An arginine on one helix is the landmark of this site on the bacterial DUF4242 domain-containing protein. The starting antibody Fv meets it with a light-chain salt bridge, a backbone hydrogen bond and an aromatic ring.

Target sequence: MPRYLIERDLPGAANLTTEDLAKIARTSNDAVASLGVPYTWVTSYVAGDKIYCVHEAQDAETIREHARRGGFPCTLVAEVTNEFGPQTADLMPAR

Starting Fv: VH: QITLKESGPTLVKPTQTLTLTCTFSGFDFSALAIYISWIRQPPGKALEWLASITDINIKSYNPSLKSRLTVTKDTSKNQVVLTMTNMDPVDTATYYCARVYKNTADYWGQGTLVTVSS VL: DIQMTQSPSSLSTSVGDRVTITCRASQDIKSFLAWYQQKPGKAPKLLIYDASNLQSGVASRFSGSGSGTDFTFTISSLQPEDVATYFCQQASDVSLTFGQGTKLEIK

This is the structural model for those sequences.
Amino acid sequence: MPRYLIERDLPGAANLTTEDLAKIARTSNDAVASLGVPYTWVTSYVAGDKIYCVHEAQDAETIREHARRGGFPCTLVAEVTNEFGPQTADLMPAR
Amino acid sequence: QITLKESGPTLVKPTQTLTLTCTFSGFDFSALAIYISWIRQPPGKALEWLASITDINIKSYNPSLKSRLTVTKDTSKNQVVLTMTNMDPVDTATYYCARVYKNTADYWGQGTLVTVSS
Amino acid sequence: DIQMTQSPSSLSTSVGDRVTITCRASQDIKSFLAWYQQKPGKAPKLLIYDASNLQSGVASRFSGSGSGTDFTFTISSLQPEDVATYFCQQASDVSLTFGQGTKLEIK
């Protein structure tokens, strides 16, 4: 399944407590279950007044439907086409 | 049986802070895809969304007004409260609260006219 | 930010006539569009959701169609009680955006 990066504008996100995040997660899991199609919530990062989510779904429309069901903001939905890190340098041997 | 009612002042002076309360009943605010939105309409003009809040305190604001808006809730009283700072005569409008299901406002309060004048 | 452009801004027609109002979104919103009726001094009333689904209790002369960016609202045979302003609204995200409205009158 394609992987998506989602940006969500959520004022005050930096101040969310663990209890708040548990409630959000419960709502997200309920929204996923309600879709009736394959869907994976991989992880989410809270950074400033934003939440960045990584989900896997058939298409971007399924990502937006999850947001509609959860009442989540959805500022950006972008398909992840590549991932790289420090180890990627090792794929090209030094001369 | 689903009802929403706006309450608060009908006249405020320029620079004052407006506080409006939405009291609702007849539906489960914690249900999936349900939230409350504040929407305003200047006389003879288009509807403008202001802010929204879910039972789990997910809040969304109109970006052009975000610095002036705060939305909160008191679930024990079935109330949602909108605060809008630094009111100006251009903010004269009817203010509605509405129940939203899957981003569609299917039930509206009757609205309250707020006049901003010296 | 999704902008909704509605046309015409006003329309005057006769009882029994077919009425057509259009709405254009600035980006693809699939079928996530709602239509509202608002009579003077009253709150908006939802008529149509998801572009084409009639809200419970709404007369069958009201219909909607379209997907993507171009949407149409139709009254098949105008009745006197249909004098109102009609608005579209994008329901694709939580940033609810409304069209500017179409004022419908009977001549």

That arginine is R68. Target residues have no prefix, while binder residues take H: or L: for the heavy or light chain, numbered sequentially along each. All structures and outcomes here are computed, not measured. Each mutant is compared with the baseline, the best design so far.

## Mutant 1: H:I56->E

H:I56 in CDR-H2 rests against K23, I24 and T27 on a target helix. The glutamate variant's predicted affinity sinks below the baseline. No reliable binding pose emerges, but a carboxylate is plausibly costly to bury here, even near a lysine.

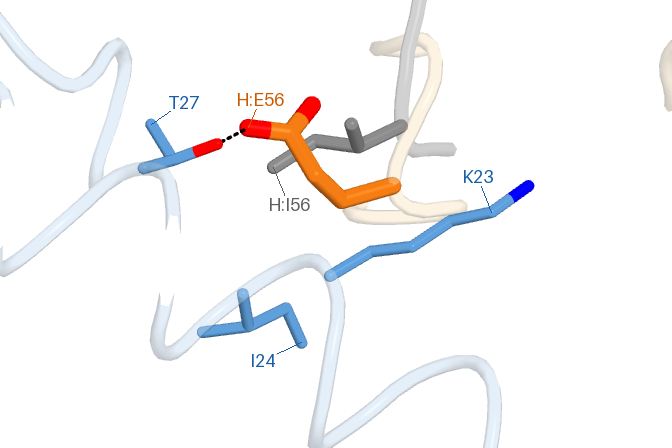
H:I56->E beside K23, I24 and T27, with the old side chain gray, the new one orange and target residues blue. Each close-up shows one of several predicted models, with close polar atoms joined by dashes; a bond that most other predictions lack is treated as absent in the text.

## Mutant 2: H:A33->G

H:A33 in CDR-H1 touches R69, and their backbones share a hydrogen bond. The computed consequence of glycine for complex formation is a gain. The hydrogen bond survives, and H:I58 picks up L10 and P73. Removing the methyl may let the heavy-chain loops settle better. This edit is carried forward.

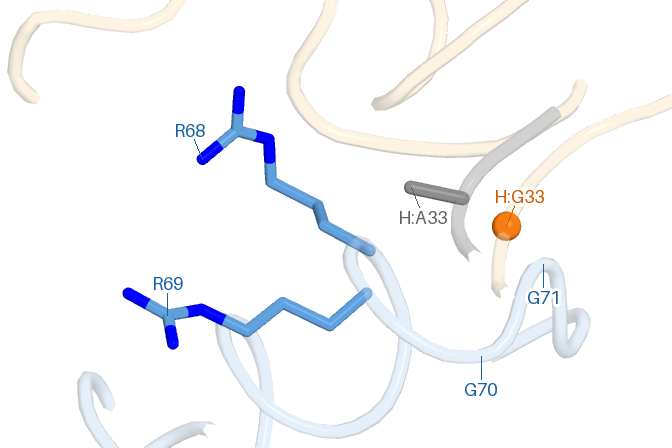
H:A33->G with R68, R69, G70 and G71.

## Mutant 3: H:T54->N

H:T54 in CDR-H2 only grazes G71. Bottom line on asparagine: poorer predicted binding. It grazes G71 too, and H:Y35 gains a hydrogen bond to that residue's backbone, so the contacts don't explain the loss.

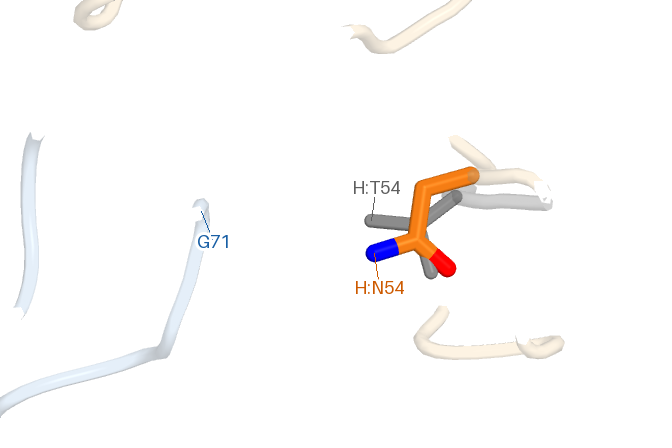
H:T54->N next to G71.

## Mutant 4: H:K102->D

H:K102 in CDR-H3 forms a salt bridge with E65 while sitting near the positive R69. If aspartate goes in, binding is expected to drop sharply. The complex cannot be modelled with confidence. Reversing the charge probably turns attraction to E65 into repulsion.

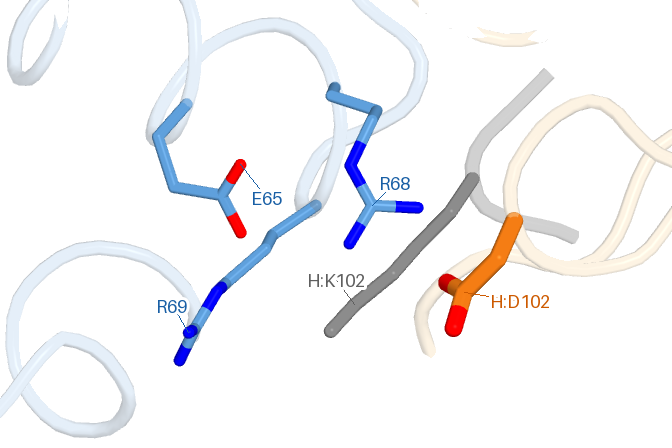
H:K102->D with E65, R68 and R69.

## Mutant 5: H:I56->T

This edit keeps the branched shape of H:I56 but brings a hydroxyl to its contact with K23, I24 and T27. The variant's predicted affinity falls far below the baseline. There is no dependable pose to inspect, though together with glutamate it suggests that this patch dislikes polar groups.

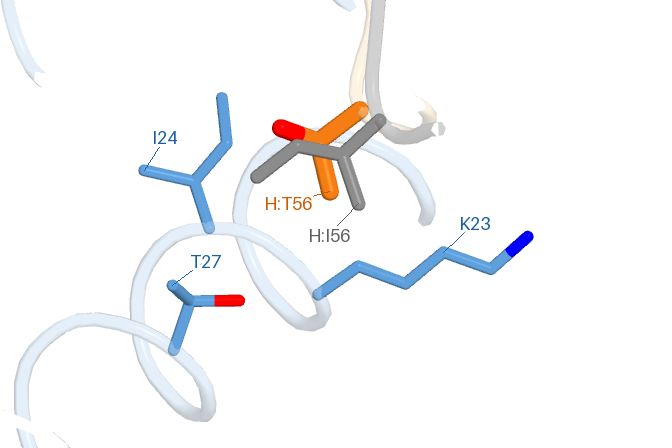
H:I56->T against K23, I24 and T27.

## Mutant 6: H:S60->L

H:S60 in CDR-H2 just brushes P73. For complex formation, leucine means a computed loss. It packs against P73, but H:I58 loses its own contact there, so the larger side chain may simply displace a better-placed neighbour.

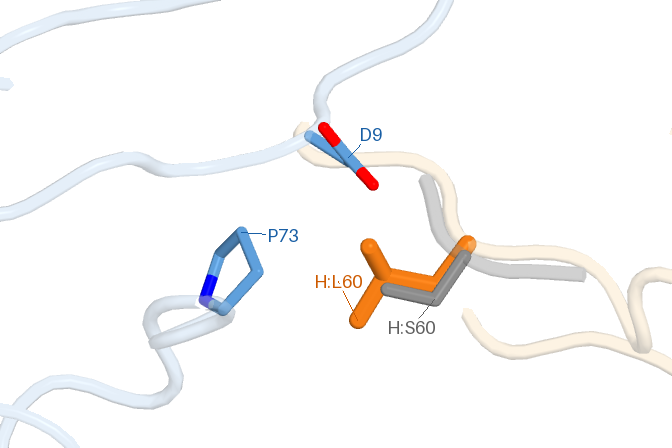
H:S60->L near D9 and P73.

## Mutant 7: H:L32->W

H:L32 in CDR-H1 lies against D30, A31 and R69. Bottom line on tryptophan: much poorer predicted binding. The Fv finds no convincing placement, likely because the indole is too bulky for this spot against the target helices.

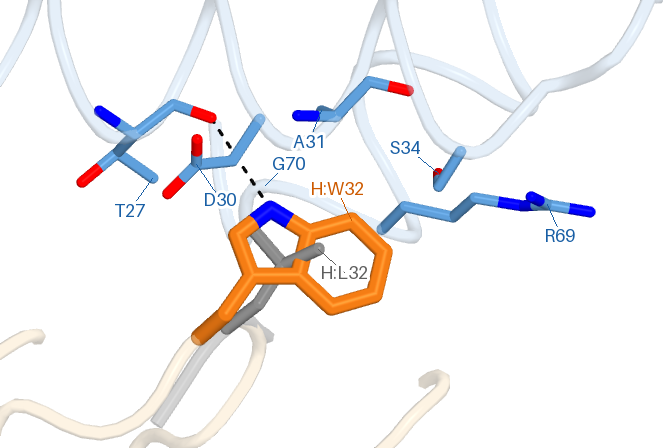
H:L32->W among T27, D30, A31, S34, R69 and G70.

## Mutant 8: H:S60->I

H:S60, at the fringe of P73, now becomes a beta-branched hydrophobic residue. With isoleucine there, binding is expected to go down. Like leucine, it gains P73 as H:I58 loses it, which points to crowding by either shape.

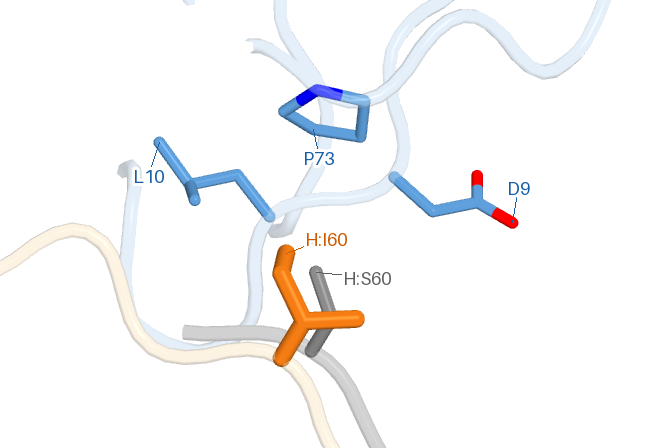
H:S60->I near D9, L10 and P73.

## Mutant 9: L:F32->Q

L:F32 in CDR-L1 is the ring lying on R68. The glutamine variant's modelled affinity stays about level with the baseline. Glutamine also packs on R68, so reaching the arginine may matter more than being aromatic. The baseline keeps phenylalanine.

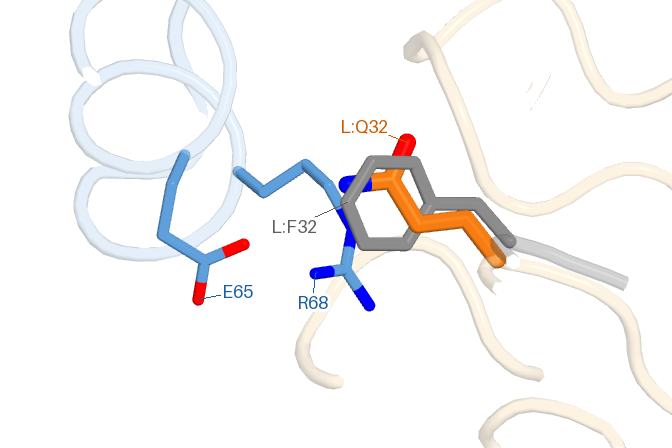
L:F32->Q with E65 and R68.

## Mutant 10: H:I58->S

H:I58 in CDR-H2 nestles among L10, F72 and P73 in the target's loops. The predicted consequence of serine is a large loss of binding. Its pose is uncertain, but a small polar side chain presumably leaves this hydrophobic patch uncovered.

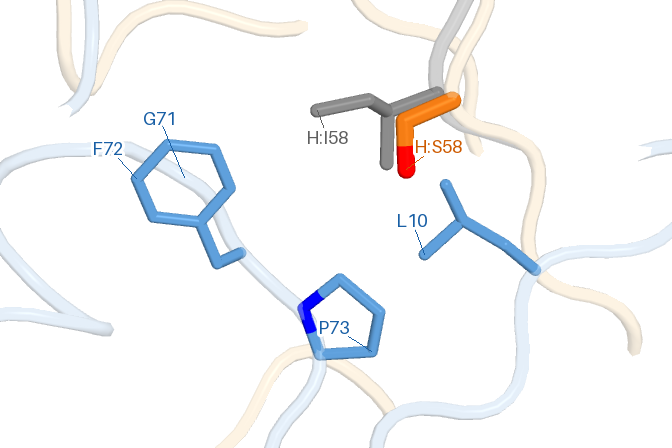
H:I58->S laid onto the earlier design's pose, with L10, G71, F72 and P73.

## Mutant 11: H:I56->A

Here the H:I56 side chain, on K23, I24 and T27, is trimmed to a methyl. Bottom line: predicted binding is essentially unaffected. Alanine still touches K23 and I24. H:D55 gains a salt bridge with K23, H:N57 hydrogen-bonds to D20 and H:I58 reaches I24, while H:K102 loses its bridge to E65.

These shifts may cancel out. Given glutamate and threonine, nonpolar character seems more important here than size. Isoleucine stays.

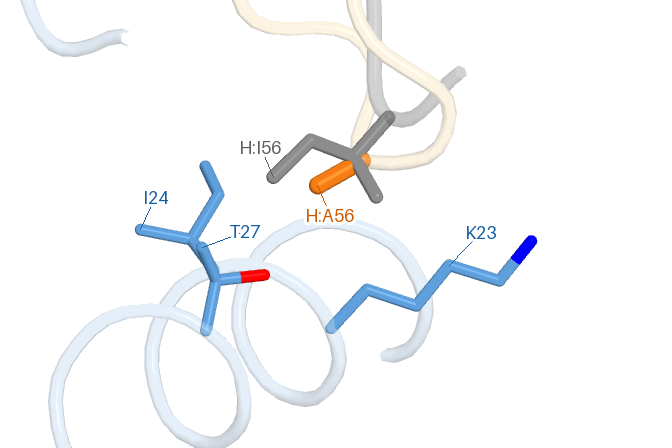
H:I56->A facing K23, I24 and T27.

## Mutant 12: L:V94->D

L:V94 in CDR-L3 sits on P73. If aspartate replaces it, binding is predicted to fall steeply. The contact persists, so the trouble is probably chemical: the carboxylate gives up water to lie on a proline ring that offers no hydrogen bond or countercharge.

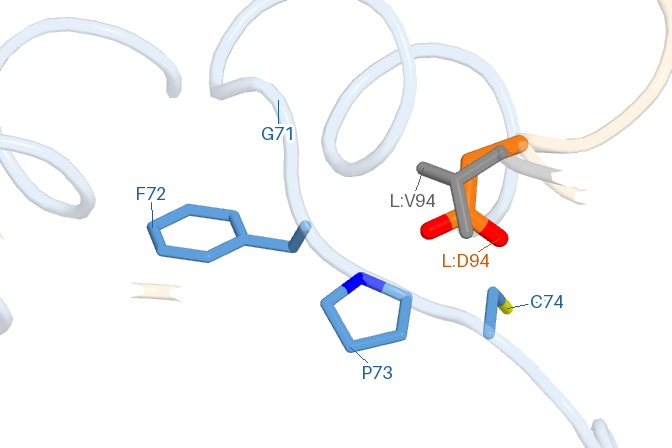
L:V94->D with G71, F72, P73 and C74.

## Mutant 13: H:Y35->L

H:Y35 in CDR-H1 presses on G71. The leucine variant's predicted affinity rises above the baseline. Leucine hardly reaches G71, and H:I58 loses P73, so the contacts offer no clear reason, although relief of crowding is possible. It also shows that losing that P73 contact cannot be assumed to explain the H:S60 results alone. This edit joins the baseline.

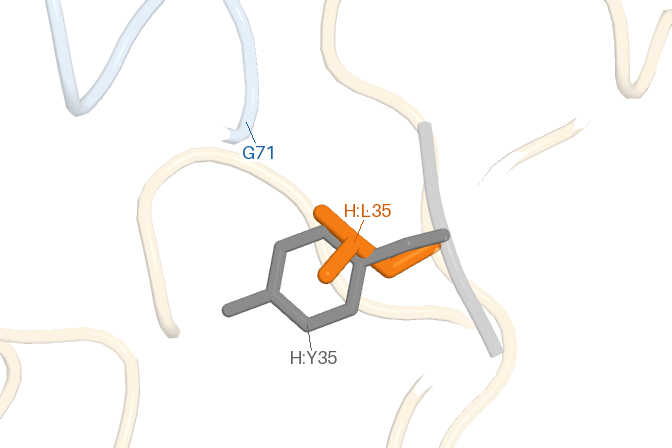
H:Y35->L beside G71.

## Mutant 14: H:K102->Y

In this baseline H:K102 pairs with E65 and lies along R68 and R69. Tyrosine's computed effect on complex formation is a loss. It keeps the packing on both arginines and makes a backbone hydrogen bond to R68, while L:K30 comes to touch E61. The salt bridge is gone, however. As with aspartate, giving up the positive charge seems to cost more than easing repulsion from R69 returns.

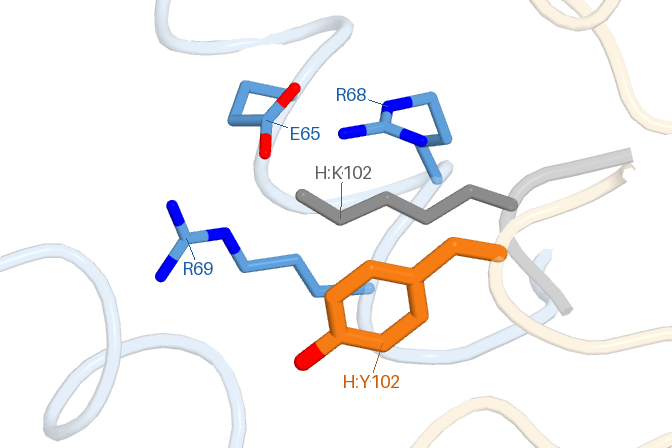
H:K102->Y alongside E65, R68 and R69.

## Mutant 15: L:K30->Y

L:K30 in CDR-L1 pairs with E61 in the starting design but has no consistent target contact in this baseline. Bottom line on tyrosine: greatly improved predicted binding. The ring lies on A60 and E61. Elsewhere, H:I58 regains P73, H:L32 loses R69, and H:K102 makes a backbone hydrogen bond to R68 while nearing its like charge.

A broad ring on the helix probably makes a steadier contact than a flexible lysine. This edit is kept.

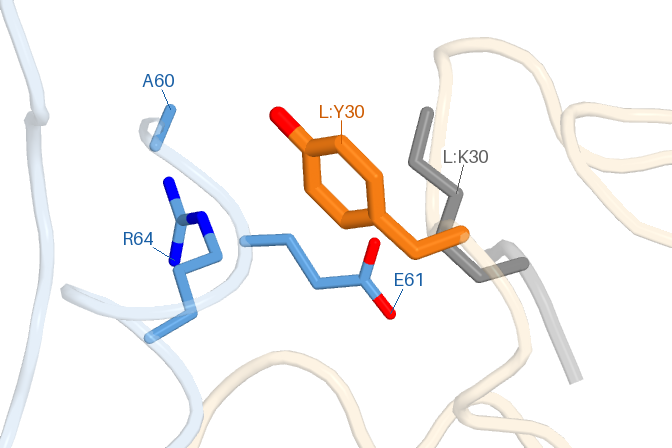
L:K30->Y with A60, E61 and R64.

## Mutant 16: H:L32->I

H:L32 now touches D30 and A31. If its isomer is swapped in, binding is expected to stay flat. Isoleucine contacts T27 and D30, and L:S92 gains a backbone hydrogen bond to R64. The site appears to tolerate a new shape at the same size, unlike the bulk of tryptophan. Leucine remains.

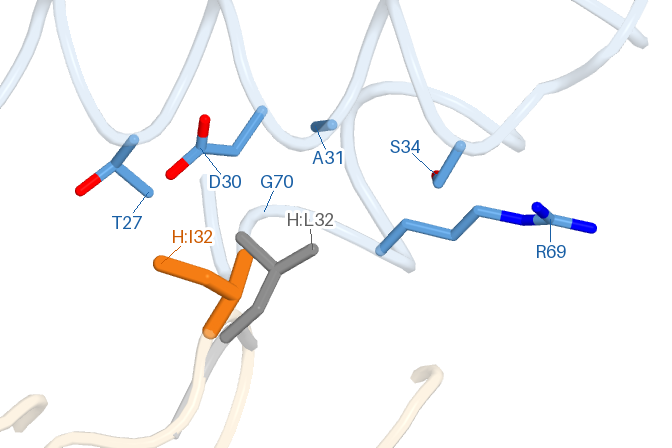
H:L32->I among T27, D30, A31, S34, R69 and G70.

## Mutant 17: L:F32->S

L:F32 now spans E61 and R68. The serine variant's modelled affinity drops below the baseline. Serine scarcely reaches either residue, L:Y30 loses A60, and H:K102 loses its hydrogen bond to R68 and its closeness to that charge. Since glutamine is tolerated in an earlier baseline, short reach is a likelier cause than polarity.

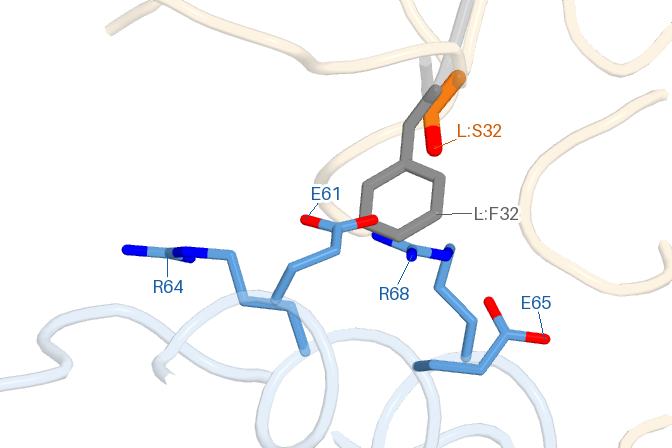
L:F32->S with E61, R64, E65 and R68.

## What this target wants

The best design is H:A33->G + H:Y35->L + L:K30->Y. It is predicted to bind far better than the start, and its interface is modelled with confidence.

Final Fv: VH: QITLKESGPTLVKPTQTLTLTCTFSGFDFSALGILISWIRQPPGKALEWLASITDINIKSYNPSLKSRLTVTKDTSKNQVVLTMTNMDPVDTATYYCARVYKNTADYWGQGTLVTVSS VL: DIQMTQSPSSLSTSVGDRVTITCRASQDIYSFLAWYQQKPGKAPKLLIYDASNLQSGVASRFSGSGSGTDFTFTISSLQPEDVATYFCQQASDVSLTFGQGTKLEIK

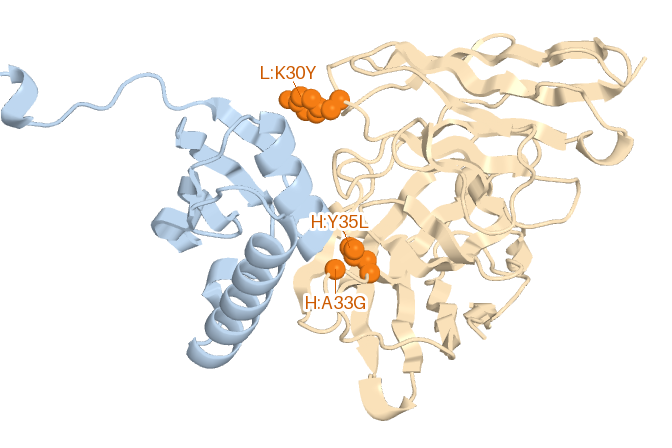
The whole final complex, with the target pale blue, the binder pale orange and side chains that differ from the start as orange spheres.

The predictions favor a light chain that covers the helix carrying R68, with tyrosine at L:30 over A60 and E61, and a side chain at L:32 long enough to lie along the arginine. From the heavy chain, they favor lysine at H:102 opposite E65. The salt bridge from L:D50 and backbone hydrogen bond from L:A91 also hold R68, though neither position is varied here. The same caveat applies to H:Y61 on P11 and L:D93 on C74.

Elsewhere they favor nonpolar side chains of modest size: H:I58 and L:V94 on the F72 and P73 loop, isoleucine or alanine at H:56, and leucine or isoleucine at H:32. Near R69 and G71, less bulk is preferred, with glycine at H:33 and leucine at H:35.

They argue against polar or charged replacements at H:56, H:58 and L:94, tryptophan at H:32, large hydrophobic residues at H:60, asparagine at H:54, serine at L:32, and removing the positive charge at H:102.